The target was a nucleoside diphosphate kinase regulator from Sphingomonadales.

Target sequence: MPSATQKAATRKPVIHISESDYDRIADLALRMERNSPDLAQQVLSEIDRARVHPDAKLPGNVVRIGSEVEFLDESSDTRRRVRLVMPFKADIAAGRISVMTSVGAGLIGLSEGQEINWPCPDGRPRVLRILAVVQSPEDEAAA

Starting nanobody, numbered sequentially along the chain: QVQLVESGGGLVQPGRSLRLSCAASGYDFDLYDMAWYRQAPGKQRELVASITVDGSTSYADSVKGRFTISRDNGKNTVYLQMNSLKPEDTAVYYCNVLGSNYWGQGTQVTVSS

Structure prediction before any mutation:
Amino acid sequence: MPSATQKAATRKPVIHISESDYDRIADLALRMERNSPDLAQQVLSEIDRARVHPDAKLPGNVVRIGSEVEFLDESSDTRRRVRLVMPFKADIAAGRISVMTSVGAGLIGLSEGQEINWPCPDGRPRVLRILAVVQSPEDEAAA
Amino acid sequence: QVQLVESGGGLVQPGRSLRLSCAASGYDFDLYDMAWYRQAPGKQRELVASITVDGSTSYADSVKGRFTISRDNGKNTVYLQMNSLKPEDTAVYYCNVLGSNYWGQGTQVTVSS
């Protein structure tokens, strides 16, 4: 039987990450391990299972640090929009979500059309489906 | 503007219970994990309990079995049920968007005879 810690993560879609994002996220997780060990382990687990690409070869429809992500929350049939950022750029009132949050970590490396299952606290299903990924101008120029 | 407002603190005798509430506003509450921290005089602020957006919980060893964190995404509220309170639970309790620098002003809990 799989352990409780792997229950949701091992059924996730294939994710892709650039070398630079891998390095930045791993470094953040290690520095935060003391203060946020469960989140750090979630993040490290996600990037350890990812396919790593050179920065220039990461597909443009993949969520990366800096991406604006539009997704459908199927439980409420509402469209939501966030921008995935490094922690120091976080501004939750403006929809800039840190990669070092459970939702932010769950988005990294997903592609347009992929889904994540994020159940409600009462156990009801909640599916978030990636509708669109818009890269930052800096990332597009580098590609 | 992000606001986190704690309530429910007070003075109680050892062995009694309190329920803290944290009303959150100004952001997409149901996209963020939430936490309770506490700080006793002269000590560092410590994580007491956390709850993910999907309701998974984690607790400091010192409170396991006595405290329960919960959330109501419809009311943008996080709760901390504190049972079997001990004098060492005396602290200011803070609501926090987990992993962020967004904090409430805190609510005092004092456990003494």
């Amino acid at each position: 039987m799989p352990s409780a810690t792997q229950k949701a993560a091992t059924r996730k879609p294939v994710i892709h990450i650039s070398e630079s994002d891998y390095d930045r996220i791993a470094d953040l997780a290690l520095r935060m391990e003391r203060n946020s060990p469960d989140l750090a382990q979630q993040v490290l687990s996600e990037i350890d299972r990812a396919r790593v690409h050179p920065d220039a070869k990461l597909p443009g429809n993949v969520v990366r640090i800096g991406s604006e992500v539009e997704f459908l929350d199927e439980s409420s049939d509402t469209r939501r929009r966030v921008r995935l950022v490094m922690p120091f750029k976080a501004d939750i009132a403006a929809g800039r979500i840190s990669v070092m949050t459970s939702v932010g970590a769950g988005l990294i490396g997903l592609s347009e059309g992929q889904e994540i299952n994020w159940p409600c606290p009462d156990g009801r299903p909640r599916v978030l489906r990636i509708l669109a990924v818009v890269q930052s101008p800096e990332d597009e120029a580098a590609a | 503007q992000v606001q986190l407002v704690e309530s429910g603190g007070g003075l109680v005798q050892p062995g009694r219970s309190l329920r803290l509430s944290c009303a959150a506003s100004g952001y997409d509450f149901d996209l963020y994990d939430m936490a309770w921290y506490r700080q006793a005089p002269g000590k560092q602020r410590e994580l007491v309990a956390s709850i993910t957006v999907d309701g998974s919980t984690s607790y400091a060893d010192s409170v396991k079995g006595r405290f329960t964190i919960s959330r109501d995404n419809g009311k943008n509220t996080v709760y901390l049920q504190m049972n079997s309170l001990k004098p060492e639970d005396t602290a200011v309790y803070y609501c926090n968007v987990l992993g962020s620098n967004y904090w409430g002003q805190g609510t005092q809990v004092t456990v003494s005879s």

Every structure and binding outcome here was computed, and none was measured.

## Trial 1: S100E

The binder's S100, in CDR3, had no stable contact with the target. S100E was predicted to diminish binding sharply, so the starting design remained the incumbent. The variant could not be placed reliably, perhaps because a longer, charged side chain was hard to accommodate here.

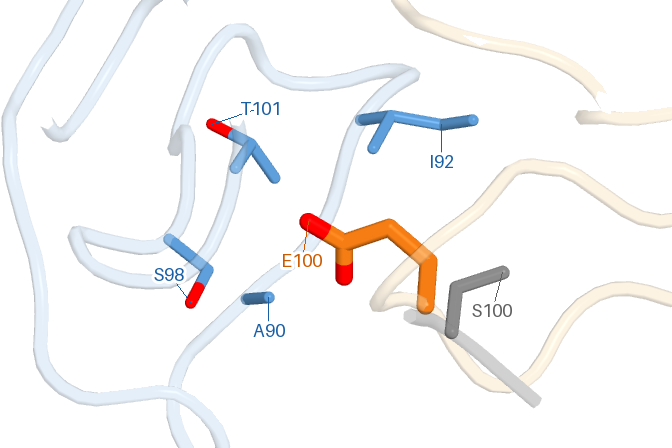
S100E overlaid on the incumbent's pose near target I92, S98 and T101, with the old side chain gray, the new one orange and target residues blue. Here and below, any dashes link polar atoms that lie close in one sampled model; the text counts only contacts that most of the models share.

## Trial 2: D28N

D28N removed the charge from a CDR1 residue that only grazed target R80. Predicted binding was unchanged, and the mutation was not kept. Asparagine also just brushed R80, suggesting that the charge had contributed little.

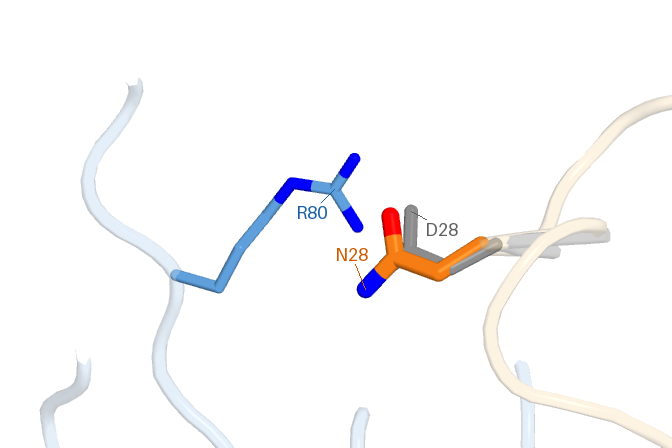
D28N beside target R80.

## Trial 3: G99Y and S100E

G99Y and S100E enlarged adjacent CDR3 residues, neither of which steadily touched the target. The pair badly underperformed in silico and was dropped. No reliable pose emerged, and S100E could have accounted for that by itself.

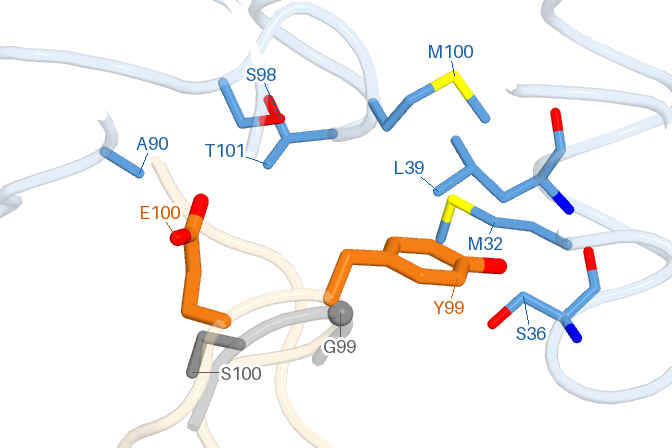
G99Y and S100E overlaid on the incumbent's pose near target S36, L39 and T101.

## Trial 4: L31G

L31G removed a CDR1 side chain that rested against target F71. Predicted binding was greatly reduced, and leucine stayed. The variant had no dependable pose, plausibly because glycine gave up hydrophobic packing and loosened the loop.

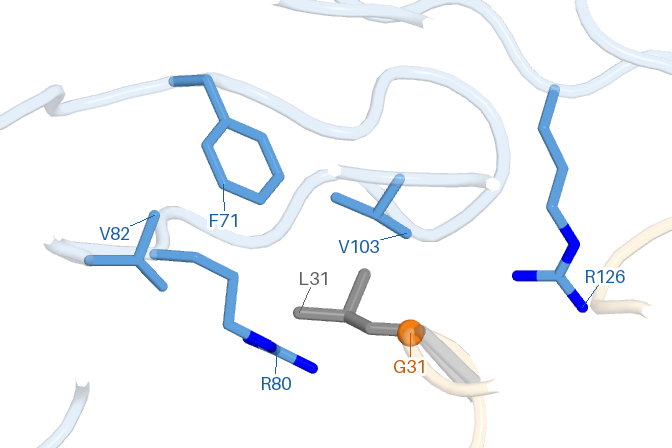
L31G near target F71, V82 and V103.

## Trial 5: D54T and G55N

In CDR2, D54 lay against target P119 and G55 skimmed target P121. Together, D54T and G55N were predicted to boost binding, and the variant became the incumbent. T54 met target W118, N55 packed against P121, and the binder's L31 gained contact with target V103. Uncharged side chains may have suited this largely nonpolar patch, though neither mutation could be credited separately.

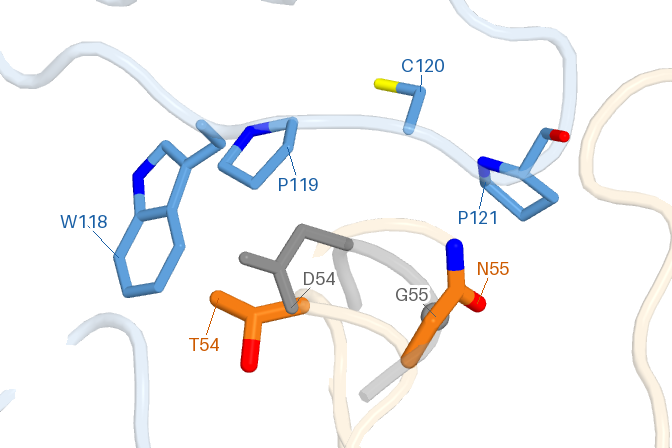
D54T and G55N beside target W118, P119 and P121.

## Trial 6: S56R and S100E

S56R in CDR2 and S100E in CDR3 replaced serines that lacked lasting target contacts. The result was a far poorer predicted binder and was discarded. R56 grazed target Q42 and E100 lay against target I92, while the pose shifted and the binder's D30 lost its backbone hydrogen bond to target R126. Given trial 1, glutamate was the likelier cause.

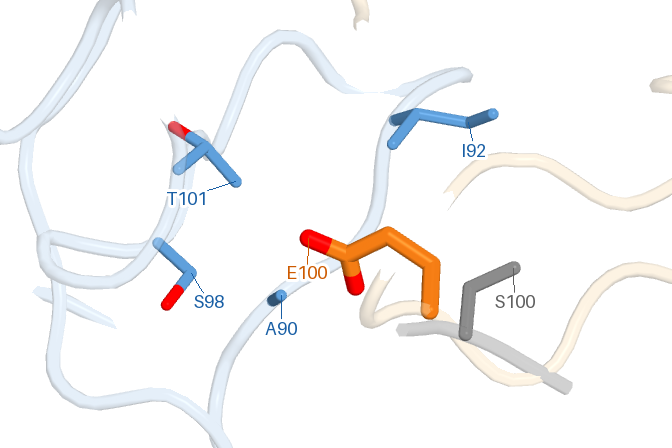
S100E near target A90, I92 and T101.

## Trial 7: D28Q

D28Q put a longer, neutral side chain where aspartate had just reached target R80. Predicted binding was improved, making this the incumbent. Q28 formed a hydrogen bond to the backbone of target R81. Since the shorter amide of asparagine had made no difference, reach probably mattered more than loss of charge.

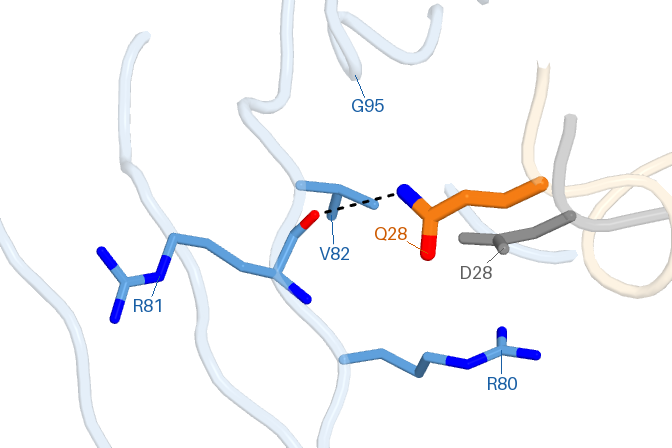
D28Q beside target R80 and R81.

## Trial 8: D30S and G99Y

The binder's D30 formed salt bridges with target R80 and R126 and a backbone hydrogen bond to R126, although it sat near the like-charged target D73. G99 had no steady partner. Combining D30S with G99Y was predicted to be damaging, and the incumbent stood. S30 kept the backbone bond and hydrogen-bonded to R80, while Y99 met target S36 and L39. The lost salt bridges were a plausible cause, but this trial alone could not separate the mutations.

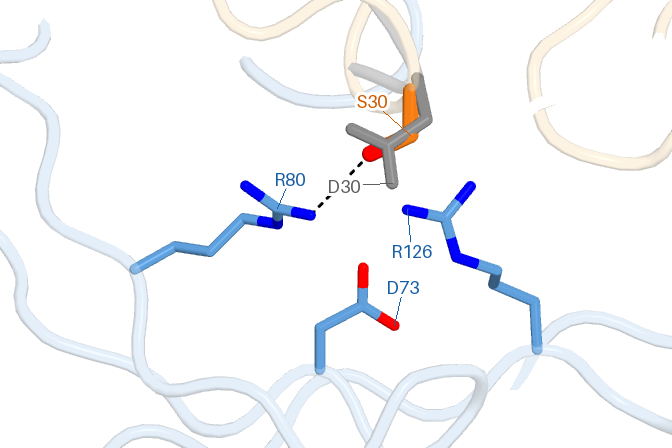
D30S among target D73, R80 and R126.

## Trial 9: T54I

The incumbent's T54 touched target W118 and C120. T54I was predicted to be tolerated, without a gain, and was not adopted. Isoleucine had the same partners, suggesting that the threonine hydroxyl was dispensable and that extra hydrophobicity alone added little.

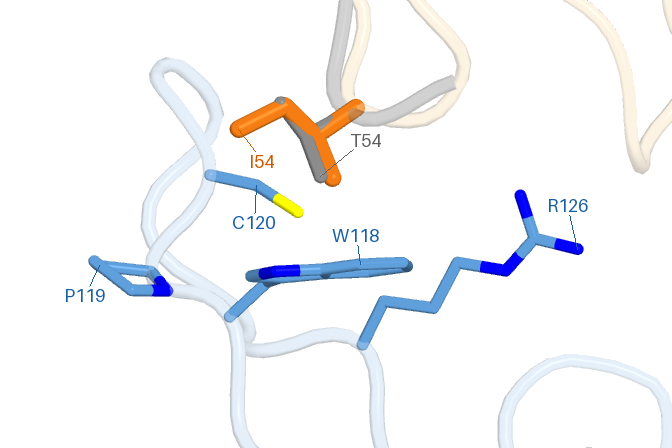
T54I beside target W118 and C120.

## Trial 10: S100E

S100E again replaced the CDR3 serine that had no regular target contact, now alongside Q28, T54 and N55. It underperformed severely in silico and was rejected. No trustworthy pose was found, so the gains in the other loops apparently could not offset glutamate here.

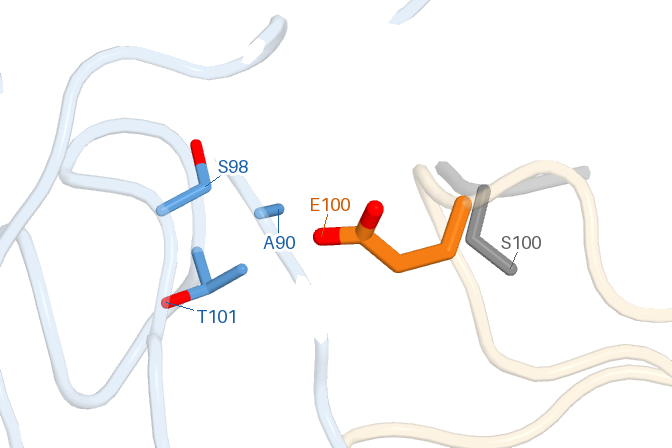
S100E overlaid on the incumbent's pose near target A90, S98 and T101.

## Trial 11: L31D and T54I

L31D replaced the leucine lying against target F71 and V103, and T54I the threonine against target W118 and C120. Predicted binding was steeply reduced, and neither was kept. I54 still touched W118. D31 left its hydrophobic partners, approached the acidic target D73 and formed salt bridges with target R80 and R126. The binder's D30 lost those same bridges, and its Q28 lost the bond to target R81. Because T54I alone had been neutral, L31D was the probable cause, sacrificing packing to compete for arginines that were already engaged.

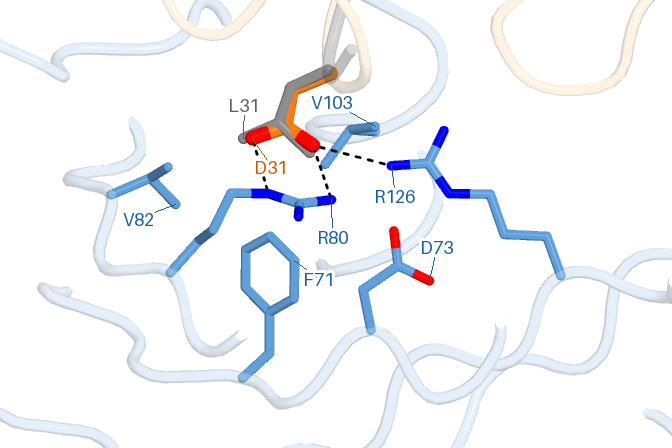
L31D among target F71, D73, R80 and R126.

## Trial 12: Y32F and D33G

In CDR1, Y32 sat against target I92 and I97, and D33 hydrogen-bonded to target S102. Y32F with D33G made a much poorer predicted binder, which was set aside. F32 retained both isoleucine contacts, but G33 had no stable partner and the binder's V53 came away from target V103. That pointed toward D33G without isolating it.

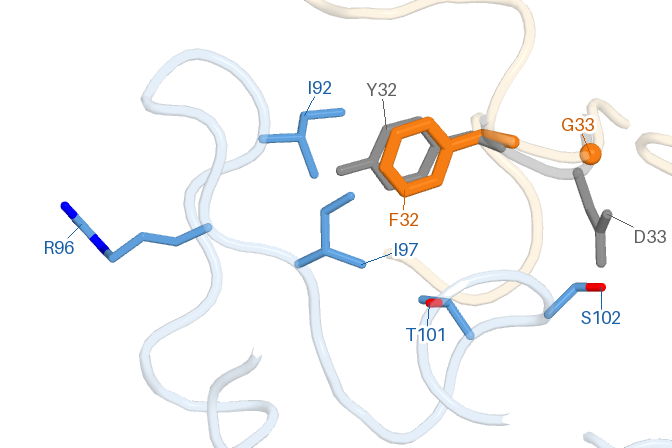
Y32F and D33G near target I92, I97 and S102.

## Trial 13: T54L and N55F

T54L and N55F enlarged the CDR2 residues that, in the incumbent, respectively touched target W118 and C120 and brushed target P121. The pair was predicted to diminish binding and was dropped. L54 added contact with target R126 and F55 packed against P121, but the binder's V53 lost W118. The added bulk may have displaced useful packing.

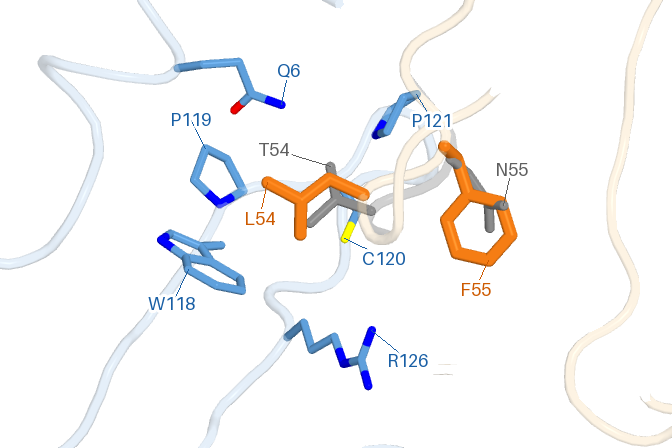
T54L and N55F near target W118, P121 and R126.

## Trial 14: G99Y

G99Y alone added an aromatic ring where CDR3 had no persistent target contact. Predicted binding was essentially unchanged, so glycine stayed. Y99 reached target S36 and L39, and the binder's Y102 hydrogen-bonded to the backbone of target I92, but its L31 lost target V103. These effects may have cancelled. The result also implicated D30S as the costly mutation in trial 8.

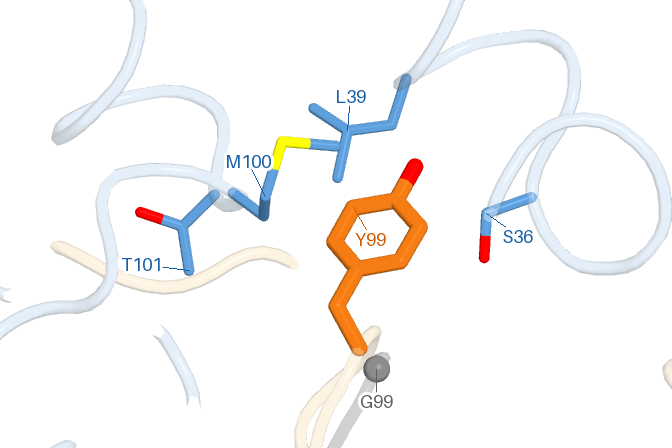
G99Y beside target S36 and L39.

## Trial 15: Y102N

Y102N shrank a CDR3 residue that leaned on target I92. It was predicted to be tolerated, with no advantage, and the incumbent remained. N102 scarcely reached I92. The ring may have been expendable because the binder's V2, Y27, Y32 and V97 also surrounded that isoleucine.

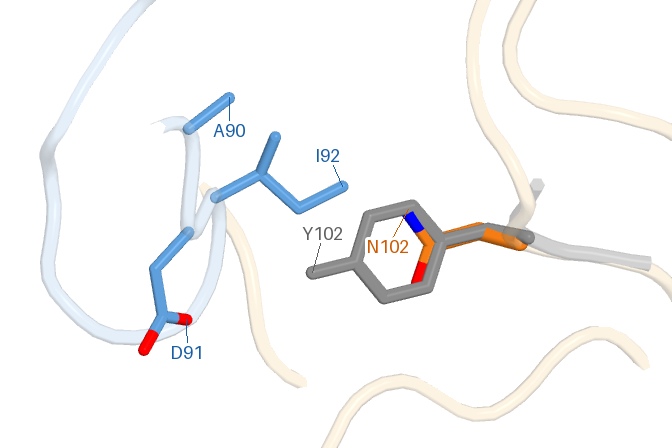
Y102N beside target D91 and I92.

## Trial 16: T54Y

T54Y placed an aromatic side chain where threonine touched target W118 and C120. The variant outperformed the incumbent in silico and replaced it. Y54 packed against W118, while target R80 gained a hydrogen bond from the binder's Q28 and packing from its L31. A broad ring may have matched tryptophan better than the aliphatic side chains had, although the CDR1 contacts could also have contributed.

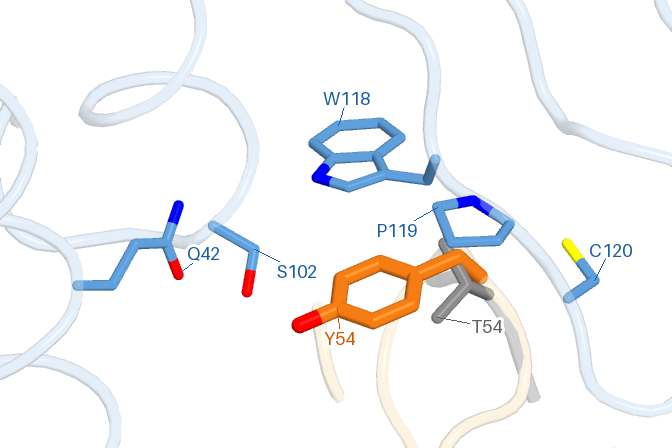
T54Y near target W118, P119 and C120.

## Trial 17: V53Q

The binder's V53, in CDR2, nestled against target V103 and W118 and made a backbone hydrogen bond to target R126. With V53Q, predicted binding was reduced, so valine was retained. Q53 kept those contacts and added hydrogen bonds to target S102 and R126, but the binder's L31 lost V103. The new bonds probably did not repay the cost of fitting a longer, polar group into a hydrophobic site.

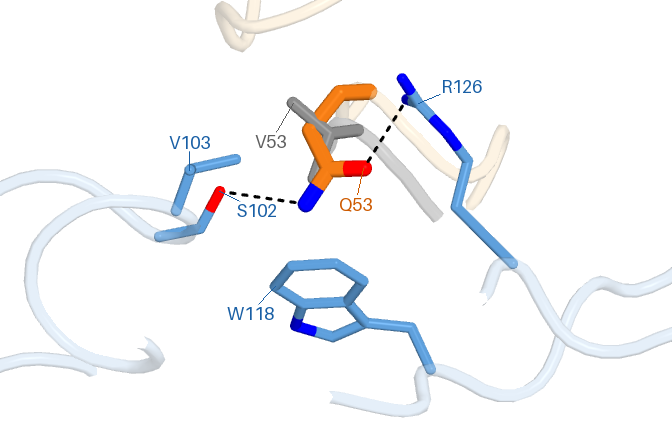
V53Q among target S102, V103, W118 and R126.

## Trial 18: D33L

D33L swapped the aspartate bonded to target S102 for a nonpolar residue of similar size. It was predicted to be highly damaging and was rejected. The complex could not be modelled with confidence. Neither leucine nor the glycine of trial 12 could supply a side-chain hydrogen bond, suggesting that this polar contact helped anchor the binder.

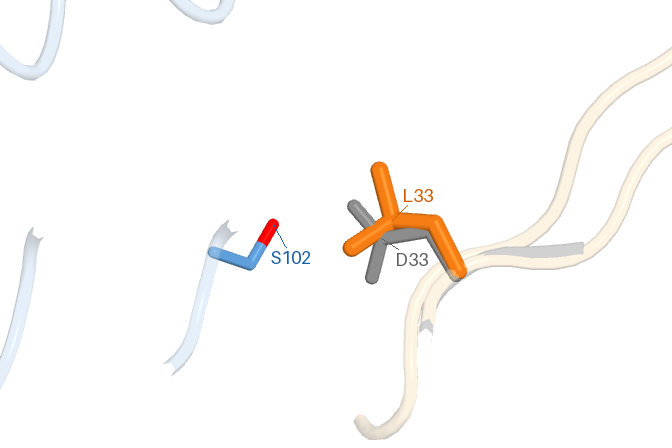
D33L overlaid on the incumbent's pose beside target S102.

## Final design

The best design came from trial 16 and carried D28Q, D54Y and G55N relative to the start. It was a far better predicted binder than the starting nanobody, with a confidently modelled interface.

Final sequence: QVQLVESGGGLVQPGRSLRLSCAASGYQFDLYDMAWYRQAPGKQRELVASITVYNSTSYADSVKGRFTISRDNGKNTVYLQMNSLKPEDTAVYYCNVLGSNYWGQGTQVTVSS

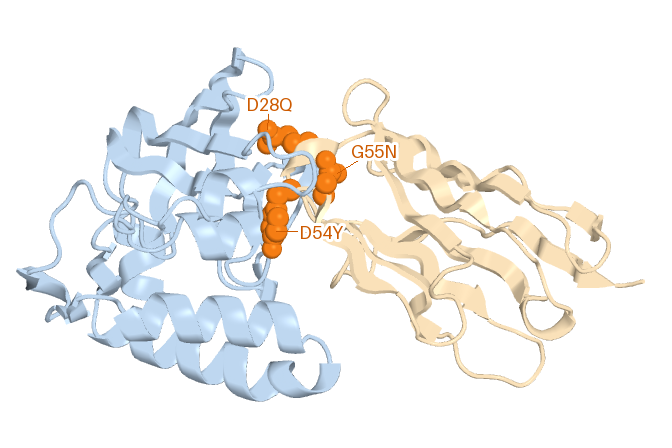
The final complex, with the target pale blue, the binder pale orange and the side chains changed by D28Q, D54Y and G55N as orange spheres.

The predictions favored a CDR1 that mixed polar anchors with hydrophobic packing. Q28 had the length to hydrogen-bond to target R80 and R81, acidic D30 paired with target R80 and R126, and D33 bonded to target S102. Nonpolar L31 covered target F71 and V103, while Y32 joined V2, Y27, V97 and the more dispensable Y102 around target I92.

In CDR2, they favored compact, nonpolar V53 against target V103 and W118, with aromatic Y54 also against W118. The separate value of N55 was unresolved.

They disfavored glutamate at binder position 100, glycine or aspartate at 31, glutamine at 53, the combination of L54 and F55, and loss of the aspartate at 30 or 33. Extra contacts often brought no predicted gain when they came at the expense of packing by the binder's L31 or V53.